Q: The target is a redoxin domain-containing protein from Pirellulaceae.

Target sequence: MSRPLCTALQLIVLLCHAPNVGAIDPVGTLDSTNLSPISVIDADGDVINVQTINVPTLLARKPITIIFVKHDCPVANSYMPTLNRLFERVDRSQMNFAFVYPSQSISVADVESHCRQYQIKVPVYIDTDLQLARTLDATVTPEAVVLDSTGAVRYRGRIDDRIVGYGKRRPSATRDDLAEAITDVLSNHPVRVPETKAIGCIIPR

Starting nanobody, numbered sequentially along the chain: QVQLQESGGGLVQPGGSLRLSCAASGTSVSRNGMGWYRQAPGKERELVASIYSSGSTRYAESVEGRFTISRDNVKNTLYLQMNSLKPEDTAMYYCRDILRGSWGQGTQVTVSS

Structure prediction before any mutation:
Amino acid sequence: MSRPLCTALQLIVLLCHAPNVGAIDPVGTLDSTNLSPISVIDADGDVINVQTINVPTLLARKPITIIFVKHDCPVANSYMPTLNRLFERVDRSQMNFAFVYPSQSISVADVESHCRQYQIKVPVYIDTDLQLARTLDATVTPEAVVLDSTGAVRYRGRIDDRIVGYGKRRPSATRDDLAEAITDVLSNHPVRVPETKAIGCIIPR
Amino acid sequence: QVQLQESGGGLVQPGGSLRLSCAASGTSVSRNGMGWYRQAPGKERELVASIYSSGSTRYAESVEGRFTISRDNVKNTLYLQMNSLKPEDTAMYYCRDILRGSWGQGTQVTVSS
């Protein structure tokens, strides 16, 4: 079992940064993380083939918002219209978006069907060994993580406060936590509320 | 196409007041986060105040209590009320649609006796 050398080097890079409670610089850790390659399906049903994507390439000179989702999660699916509207509001030249499916068993066909059903037009990835979810400390779907262009986590949590508990929801959100975090990152301002509790479907650990 | 046009700058004495306006077209001042930025000579552009789509506001520490950001959704206009002005508030002031990344042309504020 001779795979720790790259991991040890990345840990050394992380340890060279000033200690920060609750914030680990994931750029060094993410250098060895490759998301499973899948065909990306746009809303028109056209297949867009993607190669294995290196996560630092996704971060290249831009912040990224990563949304953890599952095709069979009712909570994540209920947020798809809200997320699609948010993606249209943000100029993609300023920020990348990606959906990540943290599942050991989801098929490409399940992802394709999910993308068609919800008109998903951002890149999608399967986190088969749950490494990205673990590294970013995502615990449920849907959960959002906003990384700035240096790879620092600026926000982790819920999309908004519409879901207040299992079986309990508001008619409309009163707090727009993800959009406000994106606004703060794009304005070069500290995120006002950098962490919230997401409610949804448990990501197995 | 987003267009943002600032107005209301000028010369004012210390302790005076000004109100800046930013007329928007091609975007909604209520849909996205909006901000006022300023750039003094030889300095980097800095955020002065922002208003989220929710209506919540945020201020730079140097202007809190003196400046007020607001918007009129019917006129599609962003405002910055600037009270108790100081010479260090002298700068070019810019309106921004933060999510779209669009900037106005700027309006000059000069605070001097």
């Amino acid at each position: 079992m001779s795979r720790p050398l790259c991991t040890a080097l990345q840990l050394i890079v992380l340890l060279c940064h000033a200690p920060n409670v609750g914030a680990i610089d994931p750029v060094g850790t993410l250098d060895s993380t490759n998301l499973s390659p899948i065909s990306v399906i746009d809303a028109d049903g056209d297949v867009i083939n993607v190669q294995t994507i290196n996560v630092p390439t996704l971060l290249a000179r831009k912040p990224i918002t990563i949304i953890f989702v599952k095709h069979d999660c009712p909570v994540a699916n209920s947020y798809m219209p809200t997320l699609n509207r948010l993606f249209e509001r943000v100029d993609r030249s300023q920020m990348n978006f990606a959906f990540v499916y943290p599942s050991q068993s989801i098929s490409v066909a399940d992802v394709e069907s999910h993308c068609r059903q919800y008109q998903i037009k951002v890149p999608v990835y399967i986190d088969t060994d749950l490494q990205l979810a673990r590294t970013l400390d995502a615990t449920v779907t849907p959960e959002a993580v906003v990384l700035d262009s240096t790879g620092a986590v600026r926000y982790r949590g819920r999309i908004d406060d519409r879901i207040v508990g299992y079986g309990k929801r508001r008619p409309s959100a009163t707090r727009d936590d993800l959009a406000e975090a994106i606004t703060d990152v794009l304005s070069n301002h500290p995120v006002r509320v950098p962490e919230t509790k997401a409610i949804g479907c448990i990501i197995p650990r | 196409q987003v267009q943002l046009q600032e107005s209301g700058g000028g010369l004012v004495q210390p302790g005076g007041s000004l109100r800046l306006s930013c007329a928007a077209s091609g975007t909604s001042v209520s849909r996205n986060g909006m901000g006022w930025y300023r750039q003094a000579p030889g300095k980097e552009r800095e955020l002065v105040a922002s208003i989220y789509s929710s209506g919540s506001t945020r201020y730079a520490e140097s202007v809190e209590g003196r400046f007020t950001i607001s918007r009129d959704n019917v006129k599609n206009t962003l405002y910055l009320q600037m009270n108790s002005l100081k010479p260090e508030d002298t700068a070019m002031y810019y309106c921004r649609d933060i999510l779209r990344g669009s900037w106005g042309q700027g309006t000059q504020v000069t605070v001097s006796s």

A: Every structure and binding outcome here is a computed prediction, not a measurement.

Q: What does G101→Q do in the binder's CDR3?

A: The calculation strongly disfavors it. Glycine only grazes target Q94. Glutamine rests against target D91 and Q94, but binder R96, I98 and L99 lose their hydrogen bonds to Q94, suggesting that the side chain crowds the loop.

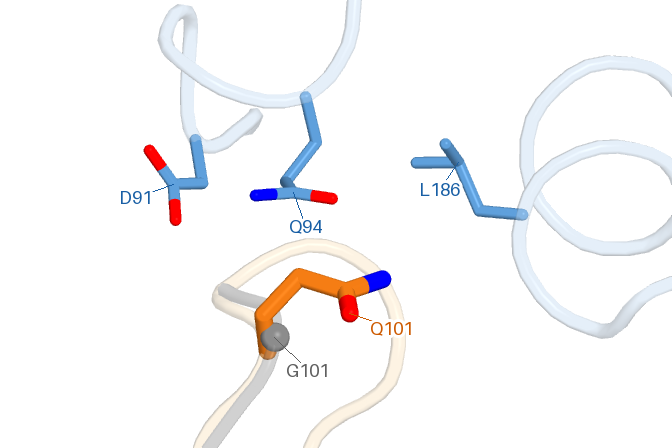
G101→Q near target D91, Q94 and L186, with the old side chain gray, the new one orange and target residues blue. Only one of the repeated predictions is pictured each time, with dashes for its possible hydrogen bonds; only those that persist from model to model count as bonds in the text.

Q: And G101→Y?

A: This is also expected to hurt badly. Tyrosine meets the same target residues, yet the hydrogen bonds to Q94 survive, so their loss cannot explain both results. The loop may need glycine's small size or backbone freedom.

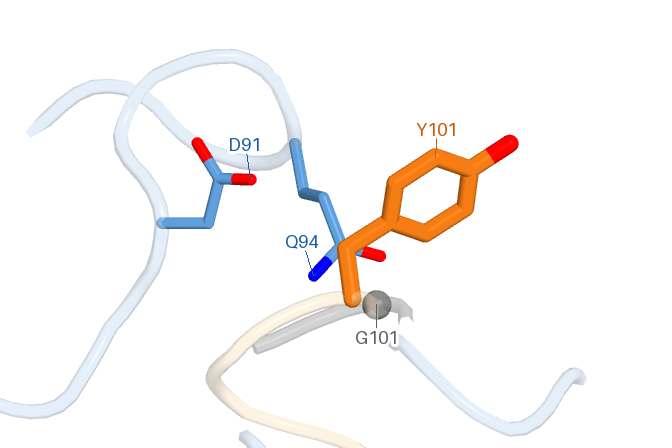
G101→Y beside target D91 and Q94.

Q: How about G33→Y + S56→D, in CDR1 and CDR2?

A: The prediction is essentially unchanged, so the parent sequence stays. Both original residues make only glancing contact. Y33 now covers target A179, E180 and T183, and D56 forms a salt bridge with target R192. Binder R31 and Y52 lose packing against target R89 and D184, respectively, which may offset those gains.

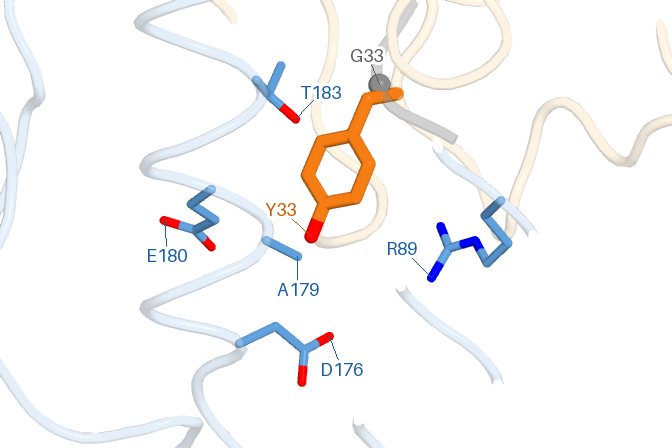
G33→Y with target R89, D176, A179, E180 and T183.

Q: What about N32→Y in CDR1?

A: It is disfavored. Asparagine hardly reaches target R89, whereas tyrosine lies against R89 and A179. Binder R31 loses its backbone hydrogen bond to R89, but several polar contacts appear elsewhere, so the contacts do not readily explain the decline.

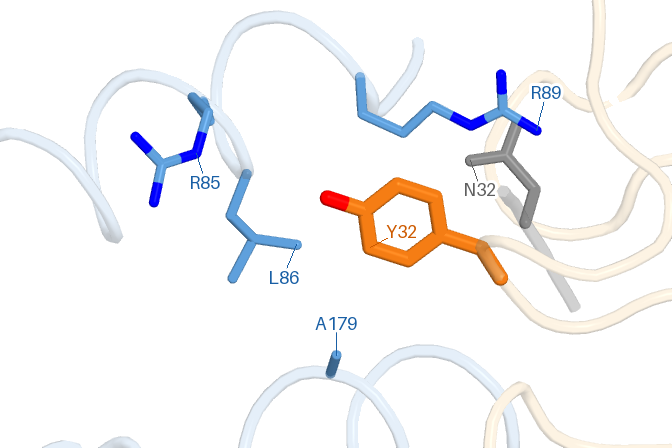
N32→Y with target R85, L86, R89 and A179.

Q: How does L99→Y fare in CDR3?

A: It is expected to help, and this candidate becomes the parent sequence. Tyrosine keeps leucine's contacts with target R89, V90 and T183 and its backbone pairing with D91, while also reaching L86. Fuller coverage of this partly hydrophobic patch plausibly outweighs the loss of backbone hydrogen bonds from binder positions 98 and 99 to target Q94.

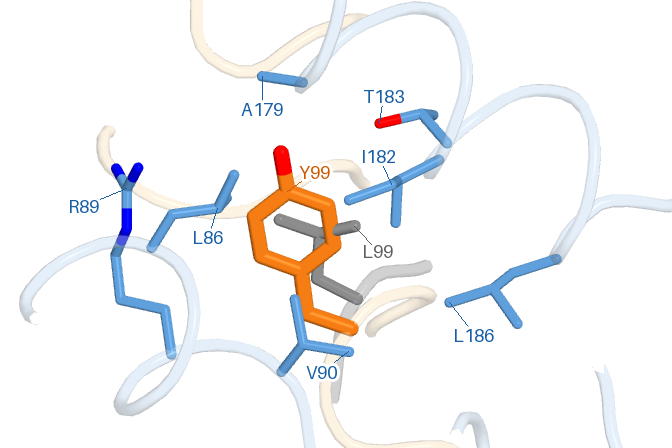
L99→Y among target L86, R89, V90, A179, I182, T183 and L186.

Q: What happens with N32→D + G33→A in CDR1?

A: The calculation favors the pair, which joins Y99 in the parent sequence. Where the old residues scarcely touched the target, D32 forms a salt bridge with R89 and A33 sets its methyl group against T183. The backbone bonds to target Q94 return, though a few contacts go, including binder Y99's with T183. Charge pairing and a snug fit could both contribute, but neither replacement is tested alone.

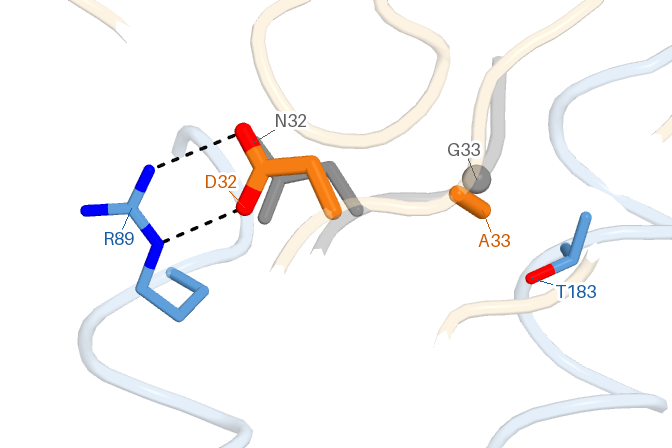
N32→D + G33→A beside target R89 and T183.

Q: What about Y99→Q?

A: It is strongly disfavored. Glutamine keeps the backbone bonds and hydrogen-bonds to target R89, but gives up the ring's packing against L86, R89 and V90. This patch appears to reward nonpolar surface more than an added polar bond.

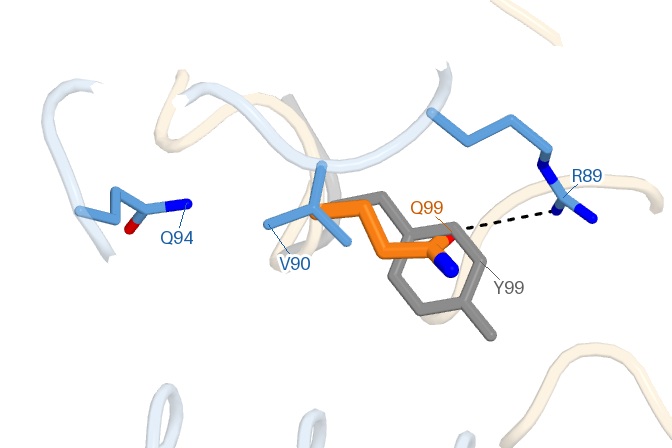
Y99→Q near target R89, V90 and Q94, with the old binder overlaid on the new pose.

Q: And Y52→Q in CDR2 + Y99→M?

A: Together they are expected to hurt considerably. Y52 lies across target E180, T183, D184 and R192 and hydrogen-bonds to D184. Glutamine bonds to E180, T183 and D184 but leaves R192, while binder R58 loses its hydrogen bonds to target H189 and P190. M99 still meets target R89 but misses L86 and V90. Losing either ring could be responsible.

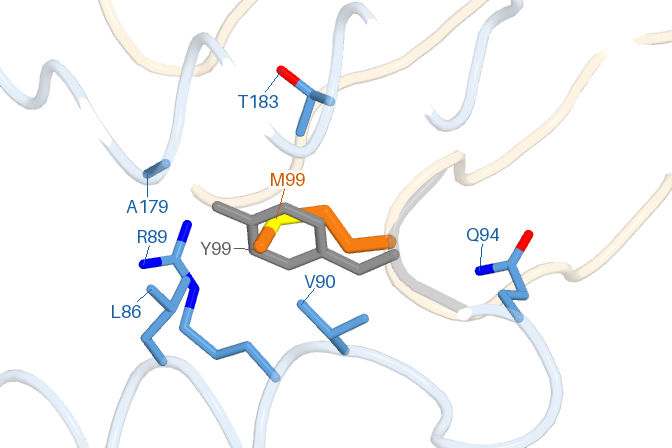
Y99→M with target L86, R89, V90, Q94, A179 and T183.

Q: What does S28→H in CDR1 + Y52→F do?

A: The calculation disfavors this by a wide margin. Serine brushes target R89, and histidine finds no stable partner. Phenylalanine stays against target E180 and T183 but loses R192 and, lacking a hydroxyl, the bond to D184. That points to the hydroxyl, although H28 may share the cost.

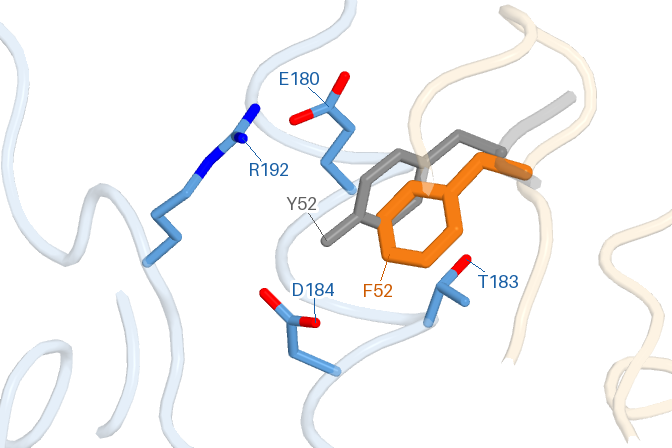
Y52→F with target E180, T183, D184 and R192.

Q: And Y52→N alone?

A: It is expected to hurt. Of tyrosine's target partners, the shorter asparagine retains only T183, and binder R58 again loses its hydrogen bonds to target H189 and P190. Binder S56 picks up target E180, apparently too little to make up for tyrosine's reach.

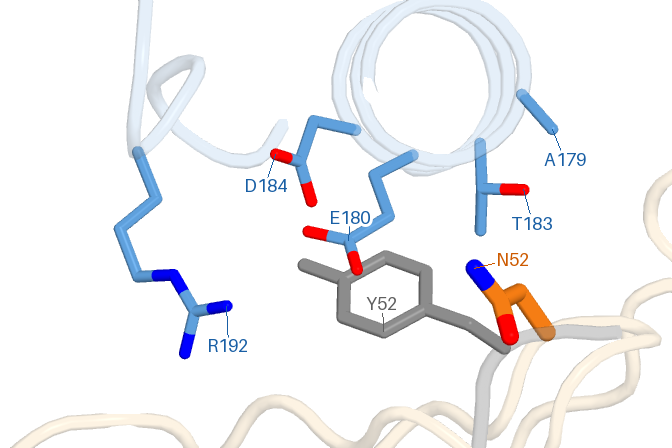
Y52→N with target A179, E180, T183, D184 and R192.

Q: How about D32→L + S54→H, in CDR1 and CDR2?

A: This candidate is disfavored. Histidine keeps serine's contact with target D176 and adds a hydrogen bond to E180. Leucine, however, forfeits the salt bridge to target R89 and gains no lasting contact, while binder Y99 loses target L86 and Q94. The missing charge is a plausible cause, but the pair leaves that unproven.

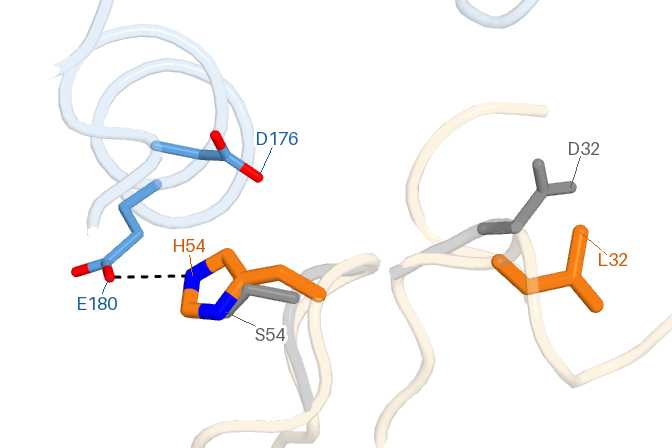
S54→H + D32→L, showing target D176 and E180, with the old binder overlaid on the new pose.

Q: What about S56→A in CDR2?

A: The calculation is indifferent, and the parent sequence stays. Either residue merely skims target E180 and R192, so the hydroxyl seems dispensable. Binder T57 loses a backbone hydrogen bond to R192 at no evident cost.

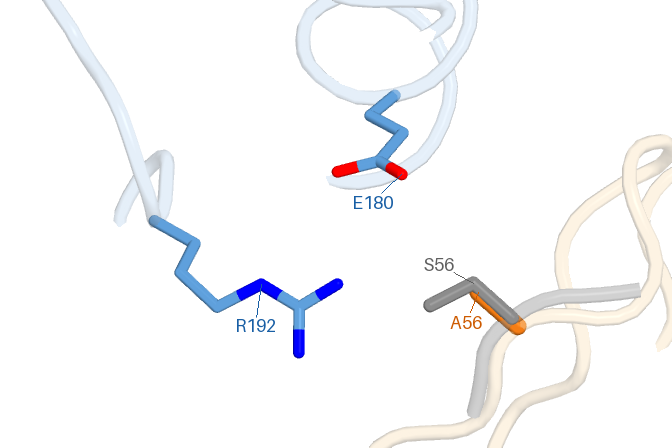
S56→A near target E180 and R192.

Q: What comes of Y52→S + R58→W, both in CDR2?

A: The predicted outcome is about level, and neither is carried forward. Tryptophan keeps arginine's packing against target H189 and R192, but loses the salt bridge to D184 and the hydrogen bonds to H189 and P190. S52 touches target T183 and gives up D184 and R192, while binder S52, S54 and S56 all hydrogen-bond to target E180. That network and the broad tryptophan ring may compensate.

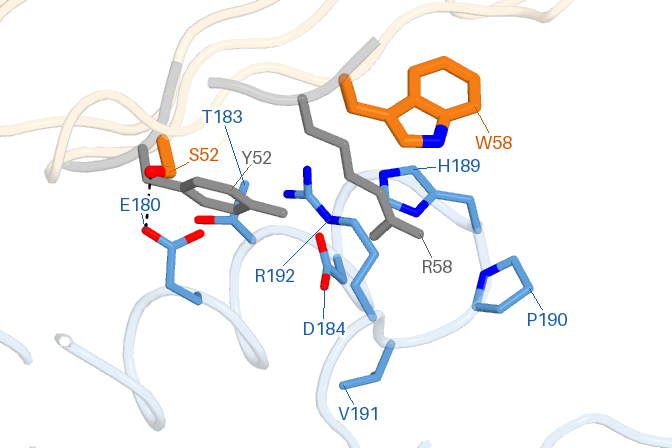
Y52→S + R58→W with target E180, T183, D184, H189, P190, V191 and R192.

Q: And A33→T + R58→L?

A: A large setback is predicted. Threonine adds a hydrogen bond to alanine's contact with target T183. Leucine still meets target H189 and R192 but cannot make arginine's polar bonds, and binder Y52 loses packing against target D184. Those losses go seemingly uncompensated, though T33 could also be at fault.

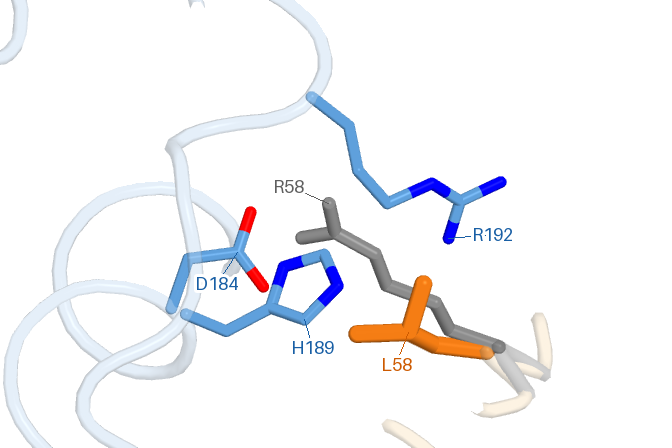
R58→L near target D184, H189 and R192, with the old binder overlaid on the new pose.

Q: What about Y52→R + R58→Y?

A: The swap is disfavored by the calculation. R52 forms salt bridges with target E180 and D184, but puts positive charge near target R192. Y58 rests against target H189 and R192 without arginine's polar bonds. Repulsion and the lost bonds may outweigh the new charge pairs.

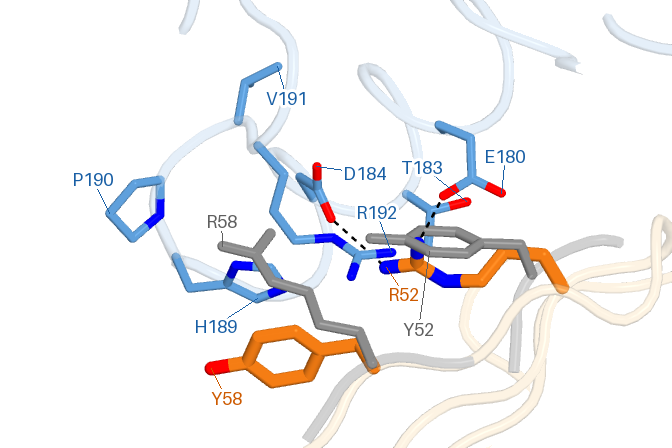
Y52→R + R58→Y with target E180, T183, D184, H189, P190, V191 and R192.

Q: Which design is best overall?

A: The one carrying N32→D + G33→A + L99→Y. The calculation favors it strongly over the start and models its interface confidently.

Final sequence: QVQLQESGGGLVQPGGSLRLSCAASGTSVSRDAMGWYRQAPGKERELVASIYSSGSTRYAESVEGRFTISRDNVKNTLYLQMNSLKPEDTAMYYCRDIYRGSWGQGTQVTVSS

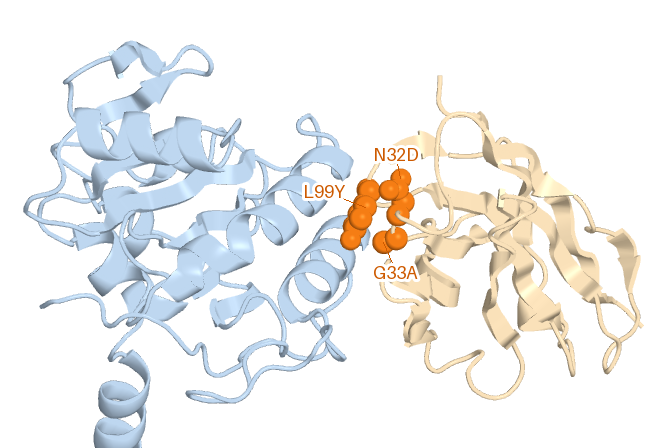
The final complex, with the target pale blue, the binder pale orange and side chains that differ from the start as orange spheres.

Q: What does this target want from a binder?

A: The predictions favor tyrosine at binder position 99, covering target L86, R89 and V90 while its backbone pairs with D91. Nearby, binder R96 and I98 engage target Q94 and L186. In CDR1, an acidic residue at 32 facing target R89 is favored together with a small alanine at 33 against T183.

In CDR2, Y52 and R58 combine packing with polar bonds around target D184, H189 and R192. Serine and tryptophan together do about as well there, but every other candidate that alters either position is disfavored. Binder position 56 looks tolerant.

The predictions argue against bulk at binder position 101, tyrosine at 32 and glutamine at 99, and call for caution with positive charge near target R192. Extra contacts alone do not ensure better predicted binding.